Designing an antibody against the Prp3 C-terminal domain

One arginine, on a loop of the target, is held by both chains of our starting antibody Fv at once. The target is a small nuclear ribonucleoprotein Prp3 C-terminal domain-containing protein, and the site runs from that loop across a strand to a helix. Every structure and binding effect here is computed, not measured.

Target sequence: MIFSRVFFMFHHIRARRKREHIRALAELMSIRGVCKHGYPGFLYVEGEDVSIQKYLKEIKRMKWQSVEVRRKEQQELRDTDCTIDRKVQRLQGPFTVVEVDTSKELSEILRTAGLGDFLHKAMVGTG

Starting design: VH: QVQLVQSGAEVKKPGASVKVSCKASGYTYSFSLLNWMRQAPGQGLEWMGWIYKKGNLMTYADKFQGRVTFTLDTSISTAYMELSRLRSDDTAVYYCARARFEDDHWVNDKWGQGTLVTVSS VL: DVVMTQSPLSLPVTLGQPASISCRSSQSLVDIDGDNALHWYLQKPGQSPQLLIYLGRTLAWGVPDRFSGSGSGTDFTLKISRVEAEDVGVYYCMQTEAYPPTFGQGTKLEIK

Predicted starting complex, target first:
Amino acid sequence: MIFSRVFFMFHHIRARRKREHIRALAELMSIRGVCKHGYPGFLYVEGEDVSIQKYLKEIKRMKWQSVEVRRKEQQELRDTDCTIDRKVQRLQGPFTVVEVDTSKELSEILRTAGLGDFLHKAMVGTG
Amino acid sequence: QVQLVQSGAEVKKPGASVKVSCKASGYTYSFSLLNWMRQAPGQGLEWMGWIYKKGNLMTYADKFQGRVTFTLDTSISTAYMELSRLRSDDTAVYYCARARFEDDHWVNDKWGQGTLVTVSS
Amino acid sequence: DVVMTQSPLSLPVTLGQPASISCRSSQSLVDIDGDNALHWYLQKPGQSPQLLIYLGRTLAWGVPDRFSGSGSGTDFTLKISRVEAEDVGVYYCMQTEAYPPTFGQGTKLEIK
Repeated sequence: MIFSRVFFMFHHIRARRKREHIRALAELMSIRGVCKHGYPGFLYVEGEDVSIQKYLKEIKRMKWQSVEVRRKEQQELRDTDCTIDRKVQRLQGPFTVVEVDTSKELSEILRTAGLGDFLHKAMVGTG
Repeated sequence: QVQLVQSGAEVKKPGASVKVSCKASGYTYSFSLLNWMRQAPGQGLEWMGWIYKKGNLMTYADKFQGRVTFTLDTSISTAYMELSRLRSDDTAVYYCARARFEDDHWVNDKWGQGTLVTVSS
Repeated sequence: DVVMTQSPLSLPVTLGQPASISCRSSQSLVDIDGDNALHWYLQKPGQSPQLLIYLGRTLAWGVPDRFSGSGSGTDFTLKISRVEAEDVGVYYCMQTEAYPPTFGQGTKLEIK
């Protein structure tokens, strides 16, 4: 199994319909994430790689002023580990995207979930 | 003003499960992030994970992955922590702690009174 | 995991005298914005922990100003300018910069 995580940066995320679509796609595709709407917009998602690839396609098909994948990471897990629910999956609960109001709230949620290094690399711009 | 009232002490046998409740009372400020910690007798504190925003999102400390579950019942402002397959070294006082987002940081400003869970044969 | 080391582990103090507790982390607790994700708690006998100081130096609401926090990076200090009987208990530092959050082992403050 391949587990993936992606961080997007948008010029903005404001339209209610777009915000709802971001969440609905995650529910449909078994993905968990956190979204900061407004200017700029940010979206973190994680899940099985097949699902993440489909999600990535659908997000990019929506009309945005700009959208950029800032960082993508993949990790292969062995089936015999019985640890699929493990350290790789940082977010638990229902499949959805949770909205936050500020970039700092986003960063603190991700950092306290063990994604601080991932976020730092995404924001520094190394791709 | 805001108080977190936890369920009473429990005695369990190895292999059983325990479910500790944490009820918020006082003013209407809703939980935004609730941490769970524990403290073995005579020992320091250990973080177990958090639950965020009406139970939509949680993370569990790696040590407890697969044995712990956090839930939240917003209709009664009560959070729950369930720990399964108990061992004697799970004997501890279990705490919930509310984190409020202040000055752009999560701050644990209110703790429940603690729930002693004793695991013995 | 980030190891938080407190010293001393036991601190007997005469009433009215100052006290100082050190907390050292195995890595820097400064985030990109320069904030120190280091917090101090007091656990009085038979009670749950209570927040004293967050982000290295900011006093929590209702905490007397005889408490102060200082330091940055890996070395932090909690000071009590004049110890009172109600200050007895175990003091913990906690870091929330690195996953997972971790606590120091505690410093037990006792009168004399």

The arginine is R90. Target residues have no prefix, while H: and L: mark the binder's heavy and light chains, each numbered sequentially.

Problem: If we built a candidate with H:Y52K and H:W106H, would it beat the starting design?

Solution: Probably not; it is predicted to fall far short. H:Y52, in CDR-H2, rests against V98 and I109 and hydrogen-bonds to E105, while H:W106, in CDR-H3, covers E105, E108 and I109. The candidate cannot be placed reliably on the target. Lost aromatic packing is a plausible cause, though we cannot blame either replacement alone.

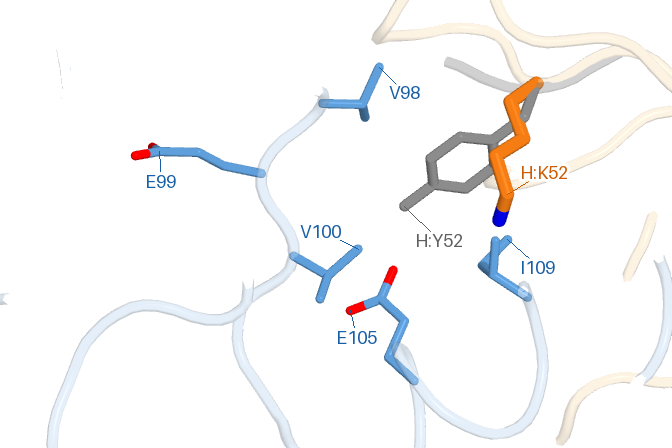
H:Y52K laid onto the earlier pose, with the old side chain gray, the new one orange, and target residues including V98, E105 and I109 blue. The close-ups each come from a single predicted structure, whose polar contacts are dashed; the text follows the consensus of the predictions, so the two can differ.

Problem: Do H:G55A and H:F101H together strengthen or weaken the complex?

Solution: They weaken the modelled complex greatly. H:G55, in CDR-H2, only grazes P94, whereas H:F101, in CDR-H3, lies along K104, E105 and E108 on the helix. No trustworthy pose emerges afterwards. Histidine may pack less well than phenylalanine, alanine may strain the loop, or both.

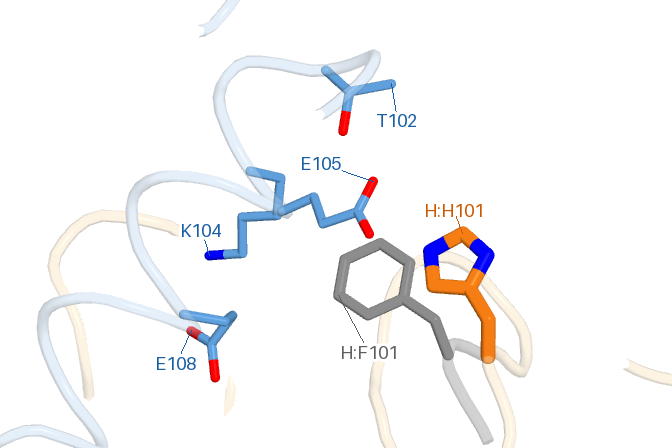
H:F101H laid onto the earlier pose, beside K104, E105 and E108.

Problem: Is binding lower or higher after H:L57D?

Solution: Much lower, by prediction. This CDR-H2 leucine nestles against L91 and V98, and with aspartate the binding position becomes uncertain. Presumably it costs too much to strip water from a charge and press it against two hydrophobic side chains.

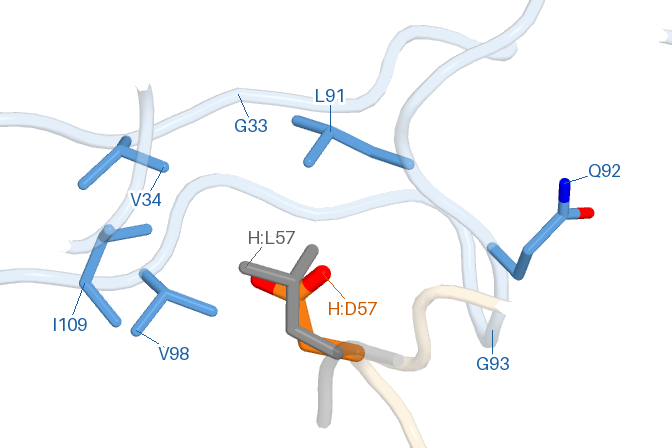
H:L57D laid onto the earlier pose, near L91, V98 and I109.

Problem: What is the verdict on H:G55E?

Solution: Strongly detrimental to computed binding. Glycine's faint contact with P94 gives way to a complex with no dependable arrangement. There may be no room for glutamate, or the loop may need a backbone shape that glycine adopts easily.

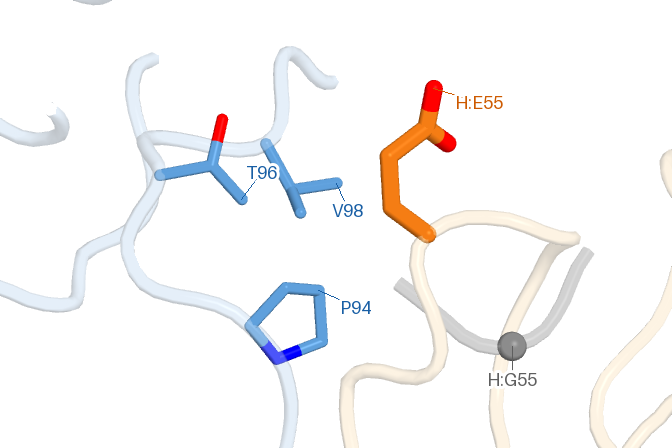
H:G55E laid onto the earlier pose, near P94, T96 and V98.

Problem: Consider H:S32K with L:A37L. Are they worth it?

Solution: Probably, yes; a gain in binding is predicted. Neither original residue touches the target consistently. Now H:K32, in CDR-H1, forms salt bridges with D101 and E105, and L:L37, in CDR-L1, brushes R111. Elsewhere, H:H105 gains packing and a hydrogen bond with E108. Charge pairing looks the likeliest explanation, but neither replacement is tested alone. We carry both forward.

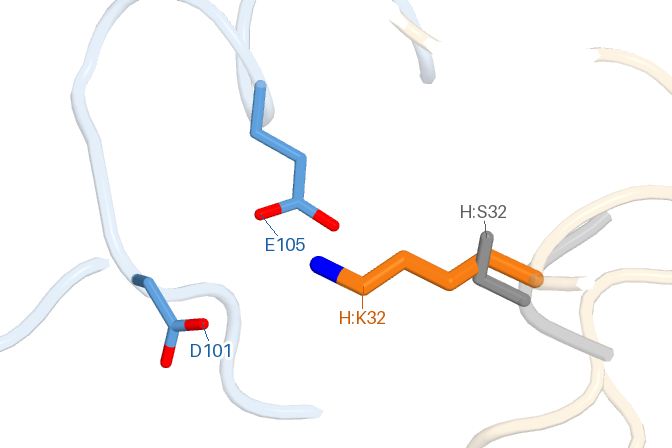
H:S32K with D101 and E105.

Problem: How does a candidate with H:M58A and L:Y99A compare with the best design so far?

Solution: Its predicted affinity falls short. In CDR-H2, H:A58 keeps the backbone hydrogen bond to Q92 but loses methionine's packing against Q92 and G93. In CDR-L3, L:Y99 hydrogen-bonds to R90 and leans on R90, A113 and G114, whereas alanine merely skims R111 through G114. H:W50 also loses much of its hold on T112 and A113, although H:Q65 gains a hydrogen bond to the R86 backbone. Together, the smaller side chains seem to leave the interface underfilled.

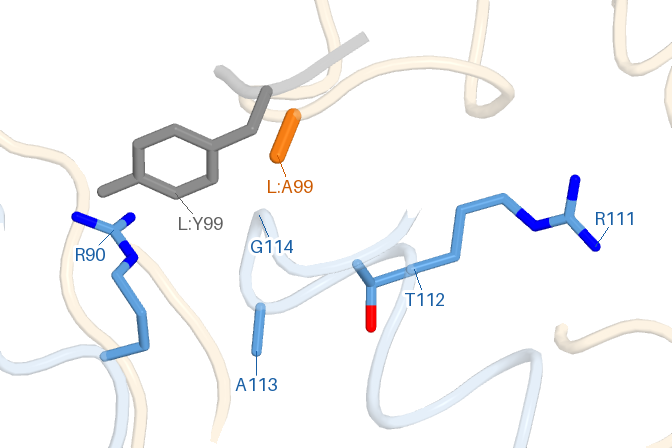
L:Y99A with R90 and R111 through G114.

Problem: Assuming we built L:Y99F, would it beat the best design so far?

Solution: Probably not; they are predicted to be about even. Phenylalanine preserves the packing against R90, A113 and G114 but loses the hydrogen bond to R90, and a bond from the H:Y60 backbone to Q92 also goes. The ring apparently matters more than its hydroxyl. Tyrosine stays.

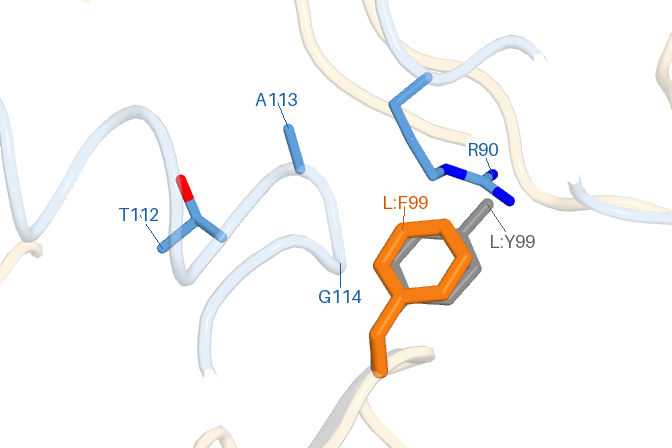
L:Y99F with R90, A113 and G114.

Problem: Does H:F101Y strengthen or weaken the complex?

Solution: It is expected to weaken it severely. Tyrosine still lies against E105 and adds a hydrogen bond to its backbone, but gives up phenylalanine's packing with K104 and E108. The H:Y60 bond to Q92 disappears too. Accommodating the hydroxyl may pull the ring out of place, so a new hydrogen bond can cost more than it earns.

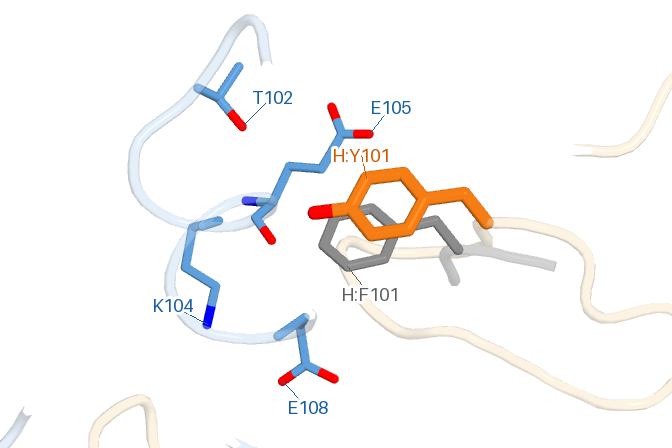
H:F101Y with K104, E105 and E108.

Problem: After H:M58T, is binding lower or higher?

Solution: Higher, as computed. Threonine retains the backbone hydrogen bond with Q92, yet methionine's packing against Q92 and G93 is lost, as is the H:Y60 bond to Q92. These contacts do not explain the gain; perhaps the branched side chain steadies an extended backbone. We keep H:T58.

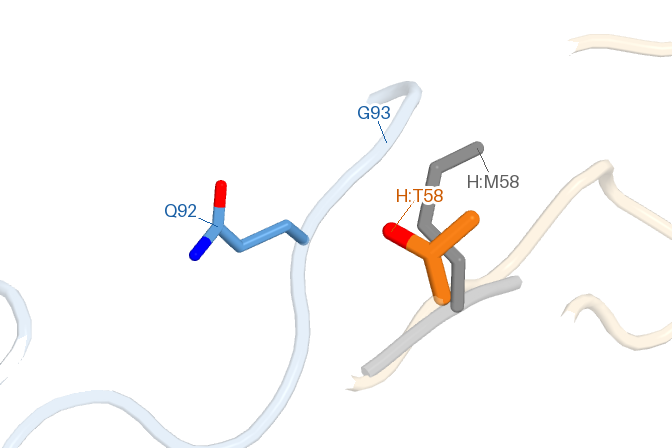
H:M58T with Q92 and G93.

Problem: And the verdict on H:L57W with H:T59D?

Solution: Highly detrimental, the prediction says. By now H:L57 fits against R32, L91 and V98, while its CDR-H2 neighbour H:T59 touches A113 and hydrogen-bonds to the R90 backbone. The candidate finds no convincing pose. Tryptophan may be too bulky, and aspartate lacks threonine's hydrogen-bond donor, but we cannot separate their effects.

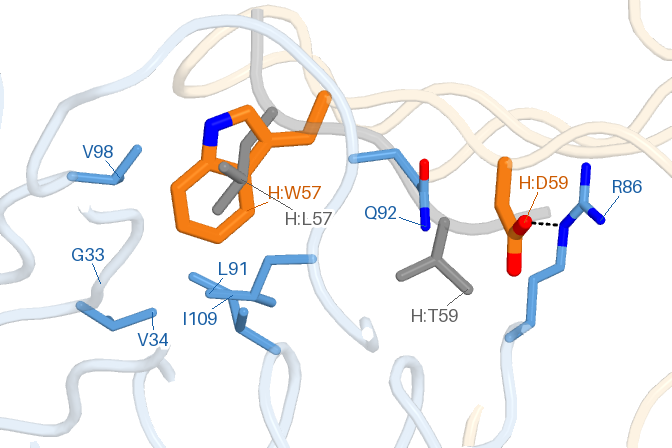
H:L57W and H:T59D laid onto the earlier pose, near L91, Q92 and V98.

Problem: Consider H:H105K. Is it worth it?

Solution: Probably, yes; binding is predicted to improve. This CDR-H3 histidine sits against E108 and hydrogen-bonds to it. Lysine maintains the packing and makes a salt bridge instead. A dependable positive charge likely suits the glutamate better than a mostly neutral ring. H:K105 joins the best design so far.

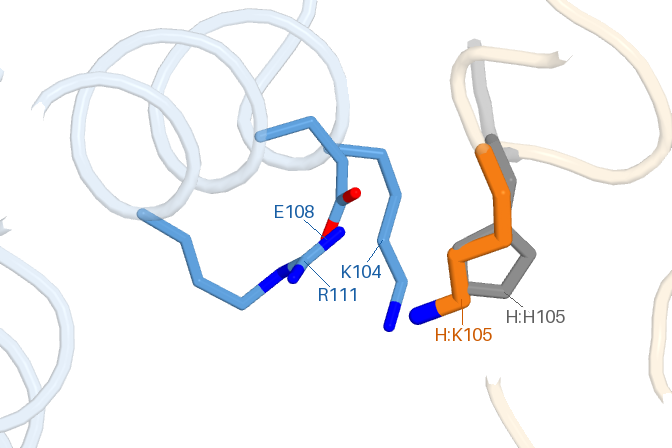
H:H105K with K104, E108 and R111.

Problem: How would H:N56G compare in affinity with the best design so far?

Solution: It is predicted to match it closely. The CDR-H2 asparagine rests on P94, whereas glycine only brushes Q92, G93 and P94. H:L57 picks up contact with T96, which may compensate. We retain asparagine.

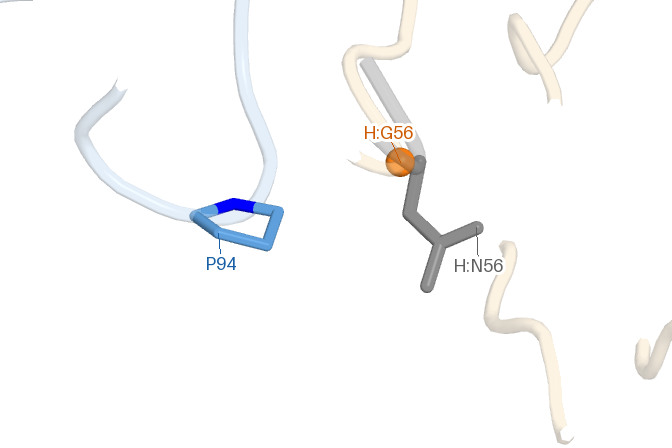
H:N56G with P94.

Problem: If we made H:K54I, would it outdo the best design so far?

Solution: Probably not; weaker binding is expected. Both side chains reach V98 from CDR-H2, but only lysine hydrogen-bonds to the E99 backbone. Losing that bond seems to outweigh a new contact between H:D62 and K87.

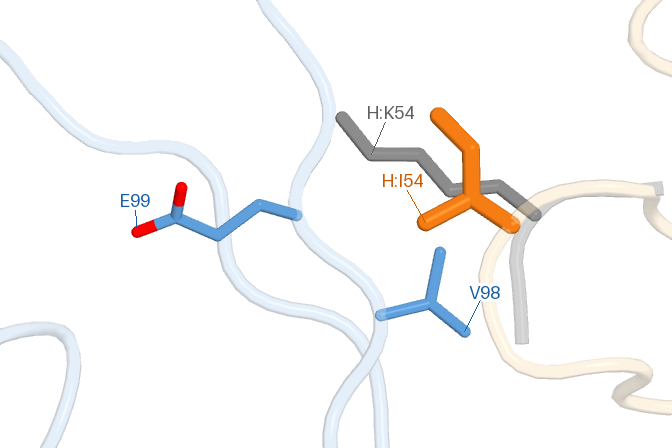
H:K54I with V98 and E99.

Problem: Do L:L37Y and L:Y99S strengthen or weaken the complex?

Solution: They weaken it in the prediction. Where leucine just reaches R111, L:Y37 packs and hydrogen-bonds with both E108 and R111. L:S99 trades the ring's contacts with R90, A113 and G114 for a hydrogen bond to the T112 backbone. The H:K105 salt bridge to E108 is lost, though L:D31 no longer sits close to that like charge. The missing ring and bridge plausibly outweigh the gains, but neither replacement is isolated, and neither is kept.

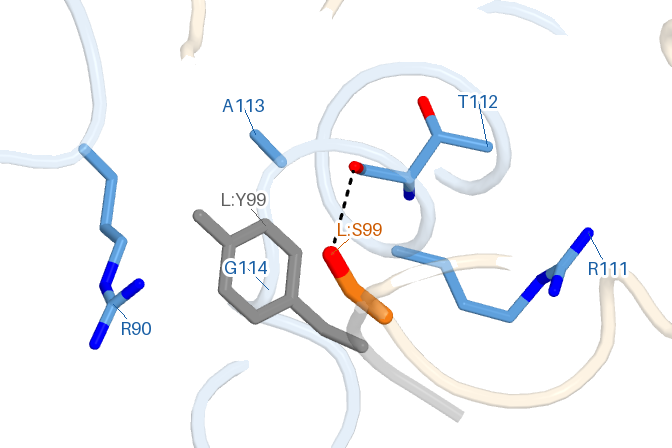
L:Y99S with R90, T112, A113 and G114.

The best design overall carries H:S32K, H:M58T, H:H105K and L:A37L. Its interface is modelled with confidence, and it is predicted to bind far better than the start.

Final design: VH: QVQLVQSGAEVKKPGASVKVSCKASGYTYSFKLLNWMRQAPGQGLEWMGWIYKKGNLTTYADKFQGRVTFTLDTSISTAYMELSRLRSDDTAVYYCARARFEDDKWVNDKWGQGTLVTVSS VL: DVVMTQSPLSLPVTLGQPASISCRSSQSLVDIDGDNLLHWYLQKPGQSPQLLIYLGRTLAWGVPDRFSGSGSGTDFTLKISRVEAEDVGVYYCMQTEAYPPTFGQGTKLEIK

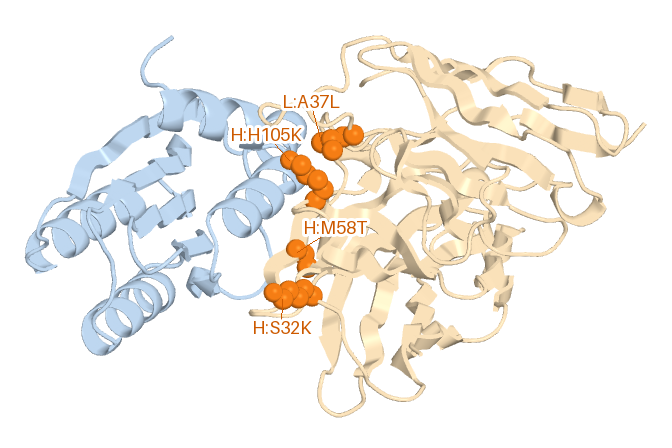
The final complex, with the target pale blue, the binder pale orange and the replaced side chains as orange spheres.

So what does this target want? The predictions favor lysines at H:32 and H:105, facing E105 and E108, and another at H:54 to reach the E99 backbone. They favor keeping phenylalanine at H:101 along the helix, leucine at H:57 against L91 and V98, and glycine at H:55. Threonine suits H:58, whose backbone pairs with Q92. Either tyrosine or phenylalanine serves at L:99 beside R90, and H:56 tolerates glycine. The rings of H:W50, H:Y52 and H:W106 also carry the modelled interface, though none is tested alone.

The predictions argue against acidic side chains at H:55 or H:57, a hydroxyl on the H:101 ring, and isoleucine at H:54. Less certainly, since the evidence comes from paired replacements, they discourage shrinking L:99 or giving up the large aromatics at H:52 and H:106.